The target is the transcription antitermination protein NusB from Veillonella.

Target sequence: MKQNRNRRQARLYAFQSLYAKEFHNPEETVIMPEEESNSNGAMDVAYAEAIINGVTANQSILDELLQAHSPKRKIGQLGAVERNVLRLAAWELTVSPEAINPRIVINEAVQLAKDFGSDKGYKFINAVLDAIAKEKQVKKDSPAVAVENESEVKSDVKAR

Starting nanobody, numbered sequentially rather than by an antibody scheme: QVQLVESGGGLVQPGGSLRLSCAASGFEFDDEMMNWVRQPPGKGLEWVSGISRSGKGTVYADSVEGRFTIIRDNDKKMVYLQMTSLKTEDTAVYYCAKDGTLKDIREQILKGHEGQGTQVTVSS

A model of the two together, with the target as the first chain:
């Protein structure tokens, strides 16, 4: 499995940055400190920045996509945790130039939702993202998405 | 029925310390990310810190990072803000809040919700 702590930490950092932005006036130019100290030190900074910039630049399109799969709840009326986990994951599923296994994206989003949001919020997040992933797969019929970072490093399972 | 009651404020000198408390009731506290926000004199609300439902994730405004620590106790339904190295610009009324935007929190305060906040004054 190639999903390492670098990417998980990057998603966490990106989520925290997106969450904090909900509390700033949209008209303010808020510069996050470039000097971010993580206990893990090995965070994939480029990936975190790609998420933050990608979500910010595509927020309207991402919110429209999320709203299409959330018929009973307005995206603007969700809690900030739910909204920003959904935006992050929707970006990874659709806008990101990198093809990532949708199952990995959804599992990571559910974990963030469990850590930060309400107990029932992760179920809503899972349902929305699952619908998006299924819609994308039906339309594209593209198997390349299943070739994630798990490289050809096969476990030599010795049957001995 | 949501009730958030802040306490622990007071007058301190620059460099001093205080611990604010927030007692929560009327909702599933363990299911909510919780926040501290503050209103400096004559200014609008600004966000200070947030803490995940488990207490494992914390986020801080740049102006307080390294000086303030947010903590929660889910058994007691309490949120705390441990403040150290206080500065005069930390003078404000402090409120705790559920997940939401500053706009939503401002509306609740204007409606006179249960919490009145707790005053922190940092003055030489």
């Amino acid at each position: 499995m190639k999903q390492n702590r670098n990417r998980r930490q990057a998603r966490l950092y990106a989520f925290q940055s997106l969450y904090a932005k909900e509390f700033h006036n949209p008209e303010e130019t808020v510069i996050m400190p470039e000097e971010e100290s993580n206990s893990n030190g090995a965070m994939d900074v480029a990936y975190a920045e790609a998420i933050i910039n990608g979500v910010t630049a595509n927020q309207s399109i991402l919110d429209e996509l999320l709203q299409a799969h959330s018929p009973k709840r307005k995206i603007g009326q969700l809690g900030a945790v739910e909204r920003n986990v959904l935006r992050l994951a929707a970006w990874e599923l659709t806008v990101s130039p990198e093809a990532i296994n949708p199952r990995i994206v959804i599992n990571e989003a559910v974990q963030l939702a469990k850590d930060f949001g309400s107990d029932k919020g992760y179920k809503f997040i899972n349902a929305v993202l699952d619908a998006i992933a299924k819609e994308k797969q039906v339309k594209k019929d593209s198997p390349a998405v299943a070739v994630e970072n798990e490289s050809e490093v096969k476990s030599d399972v010795k049957a001995r | 029925q949501v009730q958030l009651v802040e306490s622990g404020g007071g007058l301190v000198q620059p460099g001093g310390s205080l611990r604010l408390s927030c007692a929560a009731s009327g909702f599933e506290f363990d299911d909510e990310m919780m926040n501290w926000v503050r209103q400096p004199p004559g200014k609008g609300l600004e966000w200070v810190s947030g803490i995940s439902r488990s207490g494992k994730g914390t986020v801080y405004a740049d102006s307080v990072e390294g000086r303030f620590t947010i903590i929660r106790d889910n058994d007691k339904k309490m949120v705390y803000l441990q403040m150290t190295s206080l500065k005069t610009e930390d003078t404000a009324v402090y409120y705790c809040a559920k997940d939401g935007t500053l706009k939503d929190i401002r509306e609740q305060i204007l409606k006179g919700h249960e919490g009145q906040g707790t005053q922190v004054t940092v003055s030489s």

Every structure and change in binding here comes from computation, not measurement.

Q: How does predicted affinity change when the starting nanobody, our first reference, receives M33Q and S52T?

A: It falls sharply, so the reference stands. Binder Met33 originally rests against the target's Tyr19, Val81 and Phe116, while binder Ser52 touches Phe116 and hydrogen-bonds to the backbone of target Asp115. The mutant cannot be placed reliably. Polar glutamine may suit that greasy patch poorly, and threonine's extra methyl may crowd its site, but neither edit is tested alone.

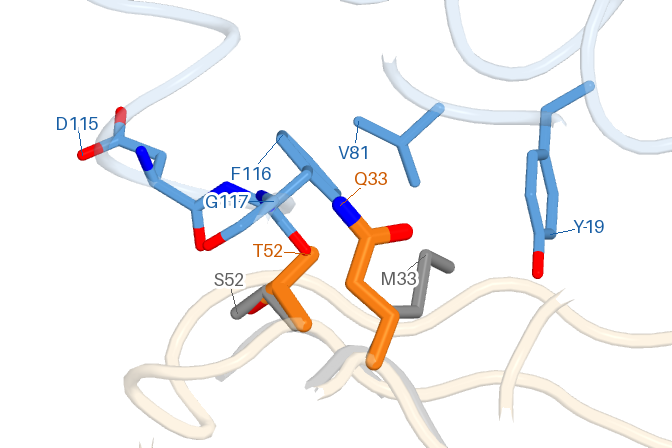
M33Q and S52T, with old side chains in gray, new ones in orange, and target Tyr19, Val81, Asp115 and Phe116 in blue. Here and below, any dashes link polar atoms that lie close in one sampled model; a bond that most other predictions lack is treated as absent in the text.

Q: Quick check on S52F with R53Y: predicted gain, loss, or wash?

A: A large loss. Binder Arg53 hydrogen-bonds to the target backbone at Lys114 and Gly117 and forms a salt bridge with target Asp119. Tyrosine lacks that positive charge, and phenylalanine needs far more room than Ser52. Either could matter, though the mutant yields no dependable complex to inspect.

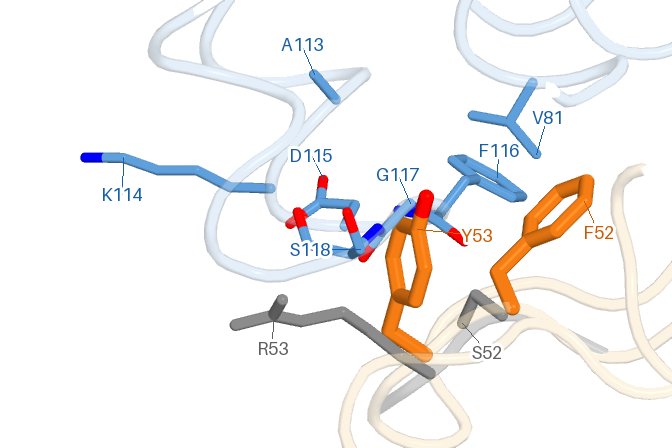
S52F and R53Y beside the target stretch from Ala113 to Ser118.

Q: Is the target predicted to be bound less tightly after G57I and T101G?

A: No, far more tightly, and this mutant becomes the reference. Binder Gly57 only grazes target Phe116, whereas Ile57 lies against the target's Leu12, Asp115 and Phe116. Nearby, binder Val59 also reaches Leu12. Binder Thr101 brushes target Glu22 and Arg83, and its replacement makes no lasting contact. Covering a largely hydrophobic patch with isoleucine is the likeliest explanation, although a more flexible loop at Gly101 could contribute.

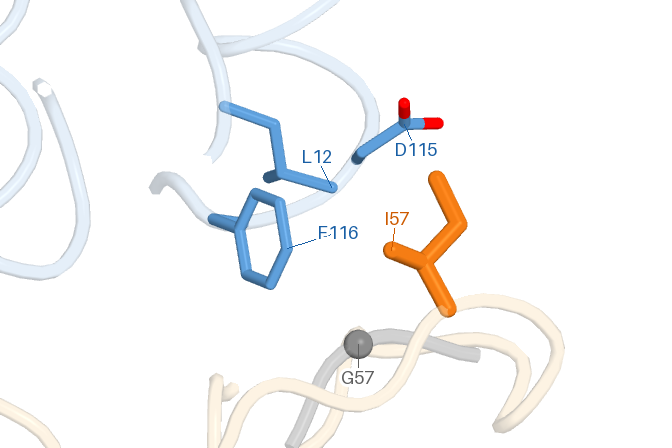
G57I with target Leu12, Asp115 and Phe116.

Q: For predicted binding, is the D31L, D99N mutant an upgrade or a downgrade?

A: A severe downgrade. Binder Asp31 and Asp99 sit near the target's acidic Asp119 and Glu82, respectively, so removing their charges might seem helpful. But Asp99 also hydrogen-bonds to target Tyr19 and the backbone of Ala80 and Val81. A carboxylate accepts such bonds better than an amide, which may outweigh any relief from repulsion. With no trustworthy model of the mutant, the share due to Leu31 is unknown.

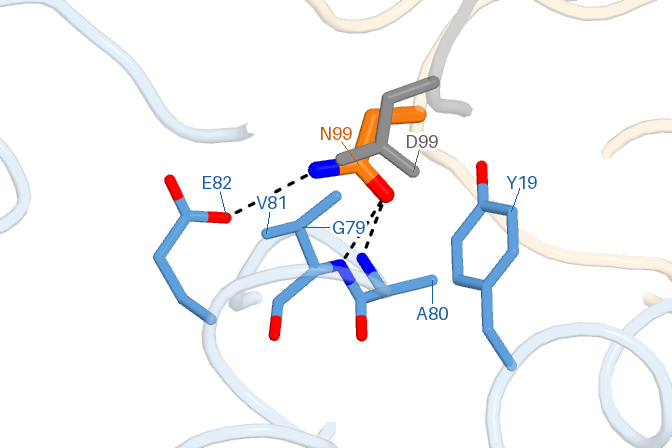
D99N among target Tyr19, Ala80, Val81 and Glu82.

Q: Tighter or looser predicted binding after I51L and R53N?

A: Much looser. Binder Asn53 keeps a hydrogen bond to the backbone of target Lys114, but loses arginine's bonds to Asp115 and Gly117 and its salt bridge to Asp119. Binder position 51 gives up only a faint touch on target Phe116. The nanobody also shifts, losing some packing against target Gln16, Tyr19 and Phe23. The short, neutral asparagine probably cannot span the loop as arginine does.

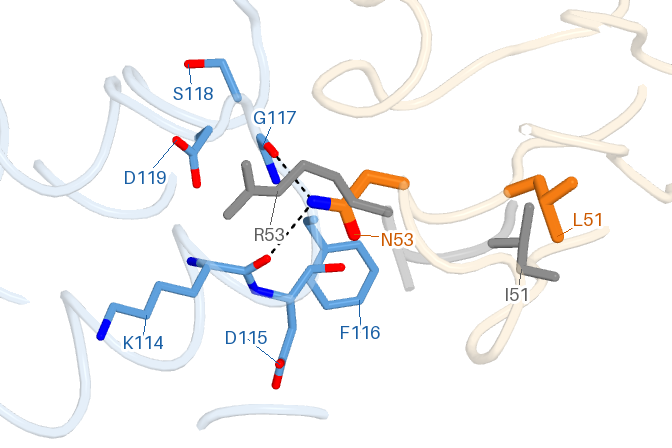
I51L and R53N near the target stretch from Lys114 to Asp119.

Q: What happens to predicted affinity with M33W and R53T?

A: It drops steeply, and no convincing bound arrangement emerges. Threonine has neither the reach nor the charge that binder Arg53 brings to target Asp119. Rigid tryptophan may also be too large for the space flexible Met33 occupies between target Tyr19 and Phe116. The two effects cannot be separated.

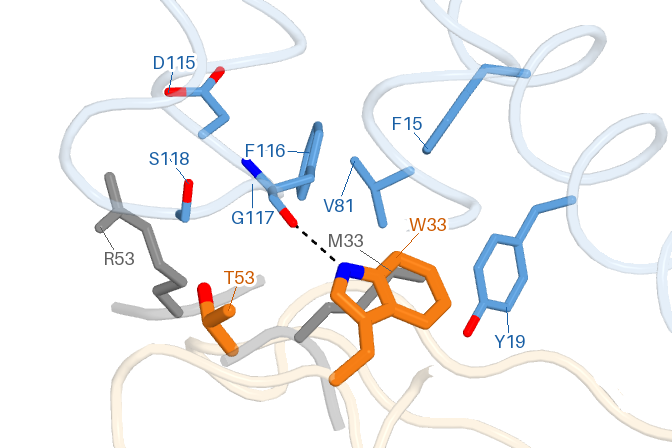
M33W and R53T with target Tyr19, Val81, Phe116 and Gly117.

Q: Gain, loss, or wash in modelled binding for I57Q with R106K?

A: A heavy loss. Binder Gln57 still meets target Phe116 but lacks isoleucine's contacts with Leu12 and Asp115, and binder Ser52 and Arg53 each lose a contact with Asp115 too. At binder position 106, a hydrogen bond to the backbone of target Phe23 is exchanged for one to Asn25. Since that is roughly a trade, poorer packing at position 57 seems the stronger suspect.

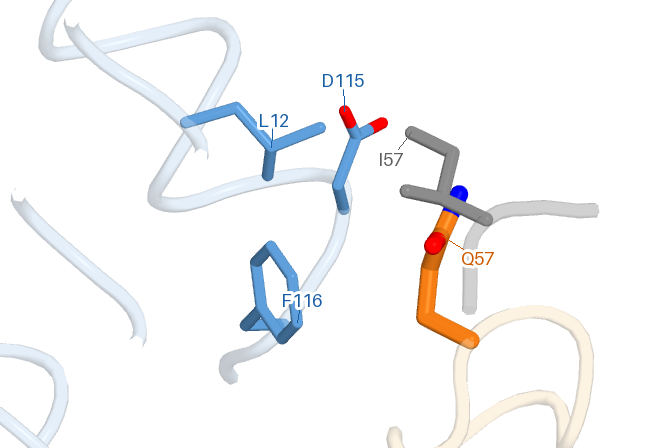
I57Q facing target Leu12, Asp115 and Phe116.

Q: Should we expect a weaker hold on the target after S52Y and D99H?

A: Yes, the predicted hold is far weaker. Small binder Ser52 fits against target Asp115 and Phe116, while binder Asp99 bonds to target Tyr19, Ala80 and Val81. Rings at these positions could crowd both sites, and histidine removes the carboxylate. This reasoning rests on the reference alone, because the mutant's placement is uncertain.

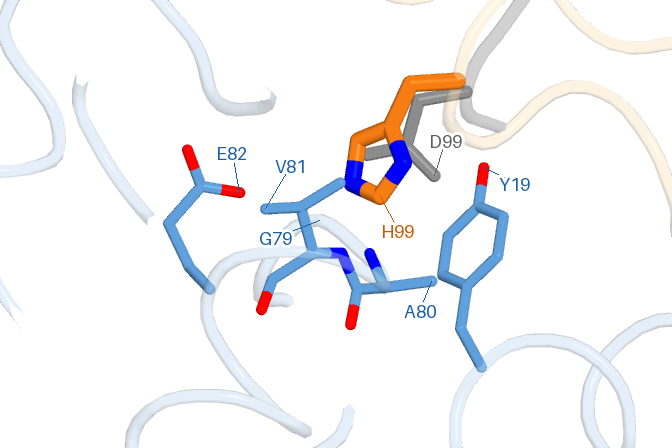
D99H beside target Tyr19 and the stretch from Gly79 to Glu82.

Q: Is S52R with R106D an upgrade or a downgrade for computed binding?

A: A major downgrade, again without a reliable complex. Binder Arg106 hydrogen-bonds to the backbone of target Phe23, a role aspartate is unlikely to fill, and arginine is much longer than Ser52. The mutants carrying Thr, Phe, Tyr or Arg at binder position 52 all fare badly, suggesting little spare room there, though each carries a second edit.

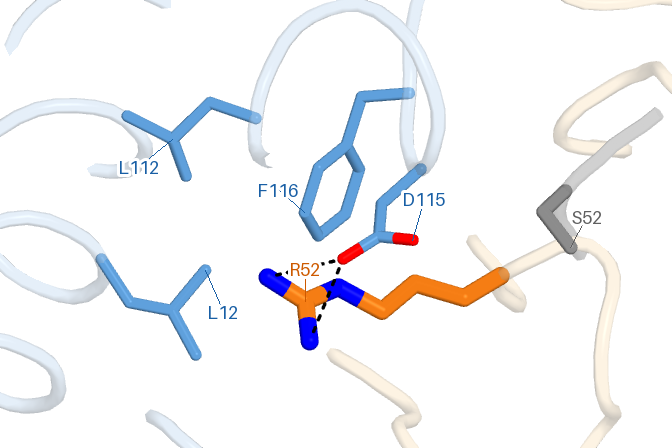
S52R with target Leu12, Leu112, Asp115 and Phe116.

Q: Do D104E and L110A tighten or loosen predicted binding?

A: They tighten it, and both edits join G57I and T101G in the reference. Neither binder position contacts the target consistently, before or after, so direct contacts do not explain the result. Elsewhere, binder Asp31 now settles against target Ser118 and Asp119 and hydrogen-bonds to the latter's backbone. The close approaches between like charges at binder Asp31 and Asp99 also disappear. A subtle adjustment of the loops may be responsible.

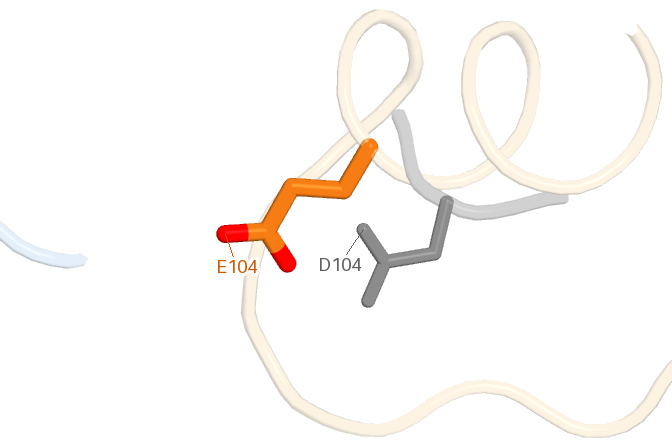
D104E, with no target residue near enough to be drawn.

Q: Which way does predicted affinity move with I57Y and G101N?

A: It falls. Binder Tyr57 touches target Leu12 as well as the Asp115 and Phe116 that Ile57 meets in the current reference. Binder Asn101 adds only glancing contacts, including with target Glu22 and Arg83. However, the nanobody moves, and its Asp31 loses contact with target Ser118 and the hydrogen bond to Asp119. Accommodating the larger side chains may cost more than their contacts return.

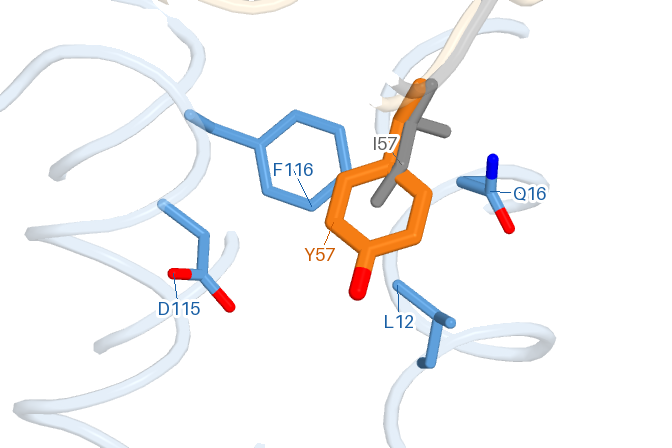
I57Y near target Leu12, Gln16, Asp115 and Phe116.

Q: Quick check on M33Y with G101N: is the prediction a gain, a loss, or a wash?

A: A large loss. Binder Tyr33 keeps methionine's target neighbours, Tyr19, Val81 and Phe116, but loses a hydrogen bond between its own backbone and that of Phe116. Binder Asn101 gains a bond to the backbone of target Gly76, while binder Asp31 and Arg53 lose contacts around target Asp119. The stiff ring may disturb the fit along that loop, although G101N, present in the previous mutant too, could share the blame.

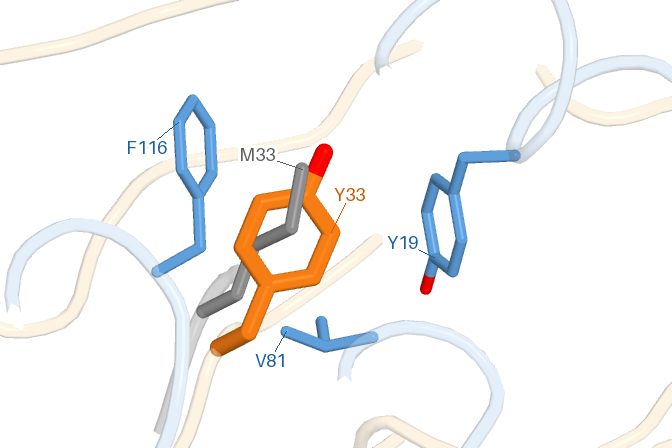
M33Y among target Tyr19, Val81 and Phe116.

Q: Will the modelled binding be less tight after I57K and L102P?

A: Yes, less tight. Binder Lys57 preserves isoleucine's contacts and adds a salt bridge to target Asp115, while binder Pro102 touches target Glu22 as well as leucine's partner, Phe23. Yet binder Asn35 lets go of target Tyr19, and binder Met33 of target Val81. An exposed salt bridge often earns little, and proline may reshape its loop, so the additions plausibly fail to cover the losses.

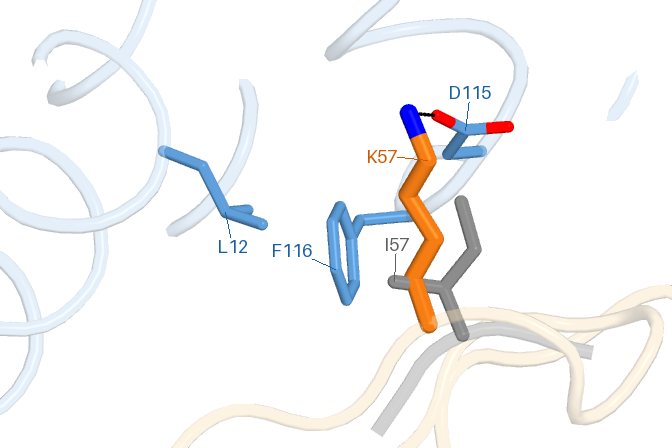
I57K alongside target Leu12, Asp115 and Phe116.

Q: For predicted binding, does D31R with R106K make an upgrade or a downgrade?

A: A steep downgrade. Binder Arg31 forms a salt bridge with target Asp119, but gives up aspartate's hydrogen bond to that residue's backbone and its contact with target Ser118. Binder Arg53 also loses packing against both, and binder Lys106 lacks arginine's light touch on target Asn25. A second arginine near Asp119 may compete with Arg53 more than it helps.

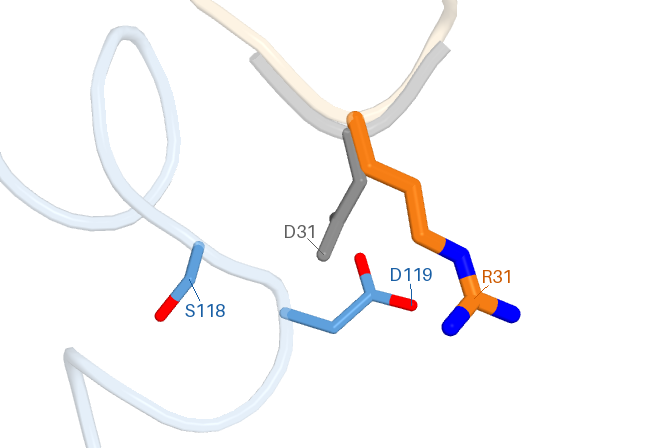
D31R next to target Ser118 and Asp119.

Q: Tighter or looser computed binding after I57L and L102Y?

A: Looser, so the reference is unchanged. Binder Leu57 meets the same target residues as isoleucine. Binder Tyr102 retains target Phe23, reaches Ala80 and hydrogen-bonds to Glu22. These local contacts do not account for the decline. The cost may lie farther away, where binder Asp31 and Asp99 again approach like charges and binder Arg53 loses packing against target Asp119.

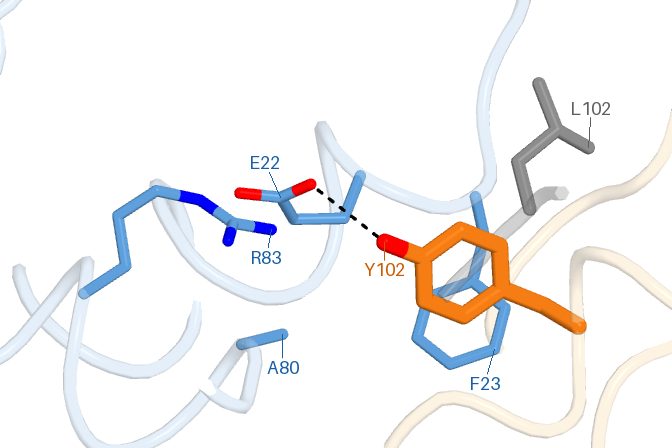
L102Y with target Glu22, Phe23, Ala80 and Arg83.

The best design overall carries G57I, T101G, D104E and L110A. It is predicted to bind far better than the starting nanobody, and its interface is modelled with confidence.

Final sequence: QVQLVESGGGLVQPGGSLRLSCAASGFEFDDEMMNWVRQPPGKGLEWVSGISRSGKITVYADSVEGRFTIIRDNDKKMVYLQMTSLKTEDTAVYYCAKDGGLKEIREQIAKGHEGQGTQVTVSS

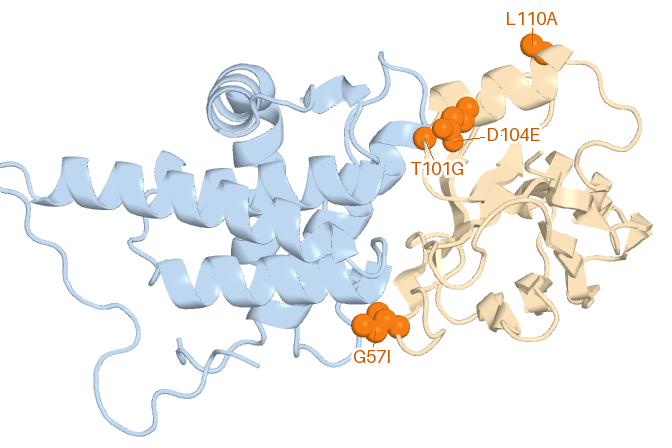
The final complex, with the target in pale blue, the binder in pale orange and the side chains that differ from the start as orange spheres.

The predictions favor a binder that combines hydrophobic packing with hydrogen bonds to the target's backbone. Around target Phe116, they favor flexible, nonpolar Met33, small Ser52 and branched, hydrophobic Ile57 on the binder. Long, positive Arg53 spans the target stretch from Lys114 to Asp119, with binder Asp31 alongside. The carboxylate of binder Asp99 ties target Tyr19 to the backbone of Ala80 and Val81. Binder Asn35 also bonds to Tyr19, while the binder's nonpolar Val37, Trp47 and Leu102 gather around target Phe23.

The predictions argue against enlarging binder position 52, putting polar or aromatic residues at 33, replacing Arg53, Ile57 or Asp99, and adding salt bridges at the expense of existing contacts. Because all edits come in pairs, these preferences for single positions remain inferences. Positions without direct contact, such as 104 and 110, also deserve attention, since editing them can improve predicted binding.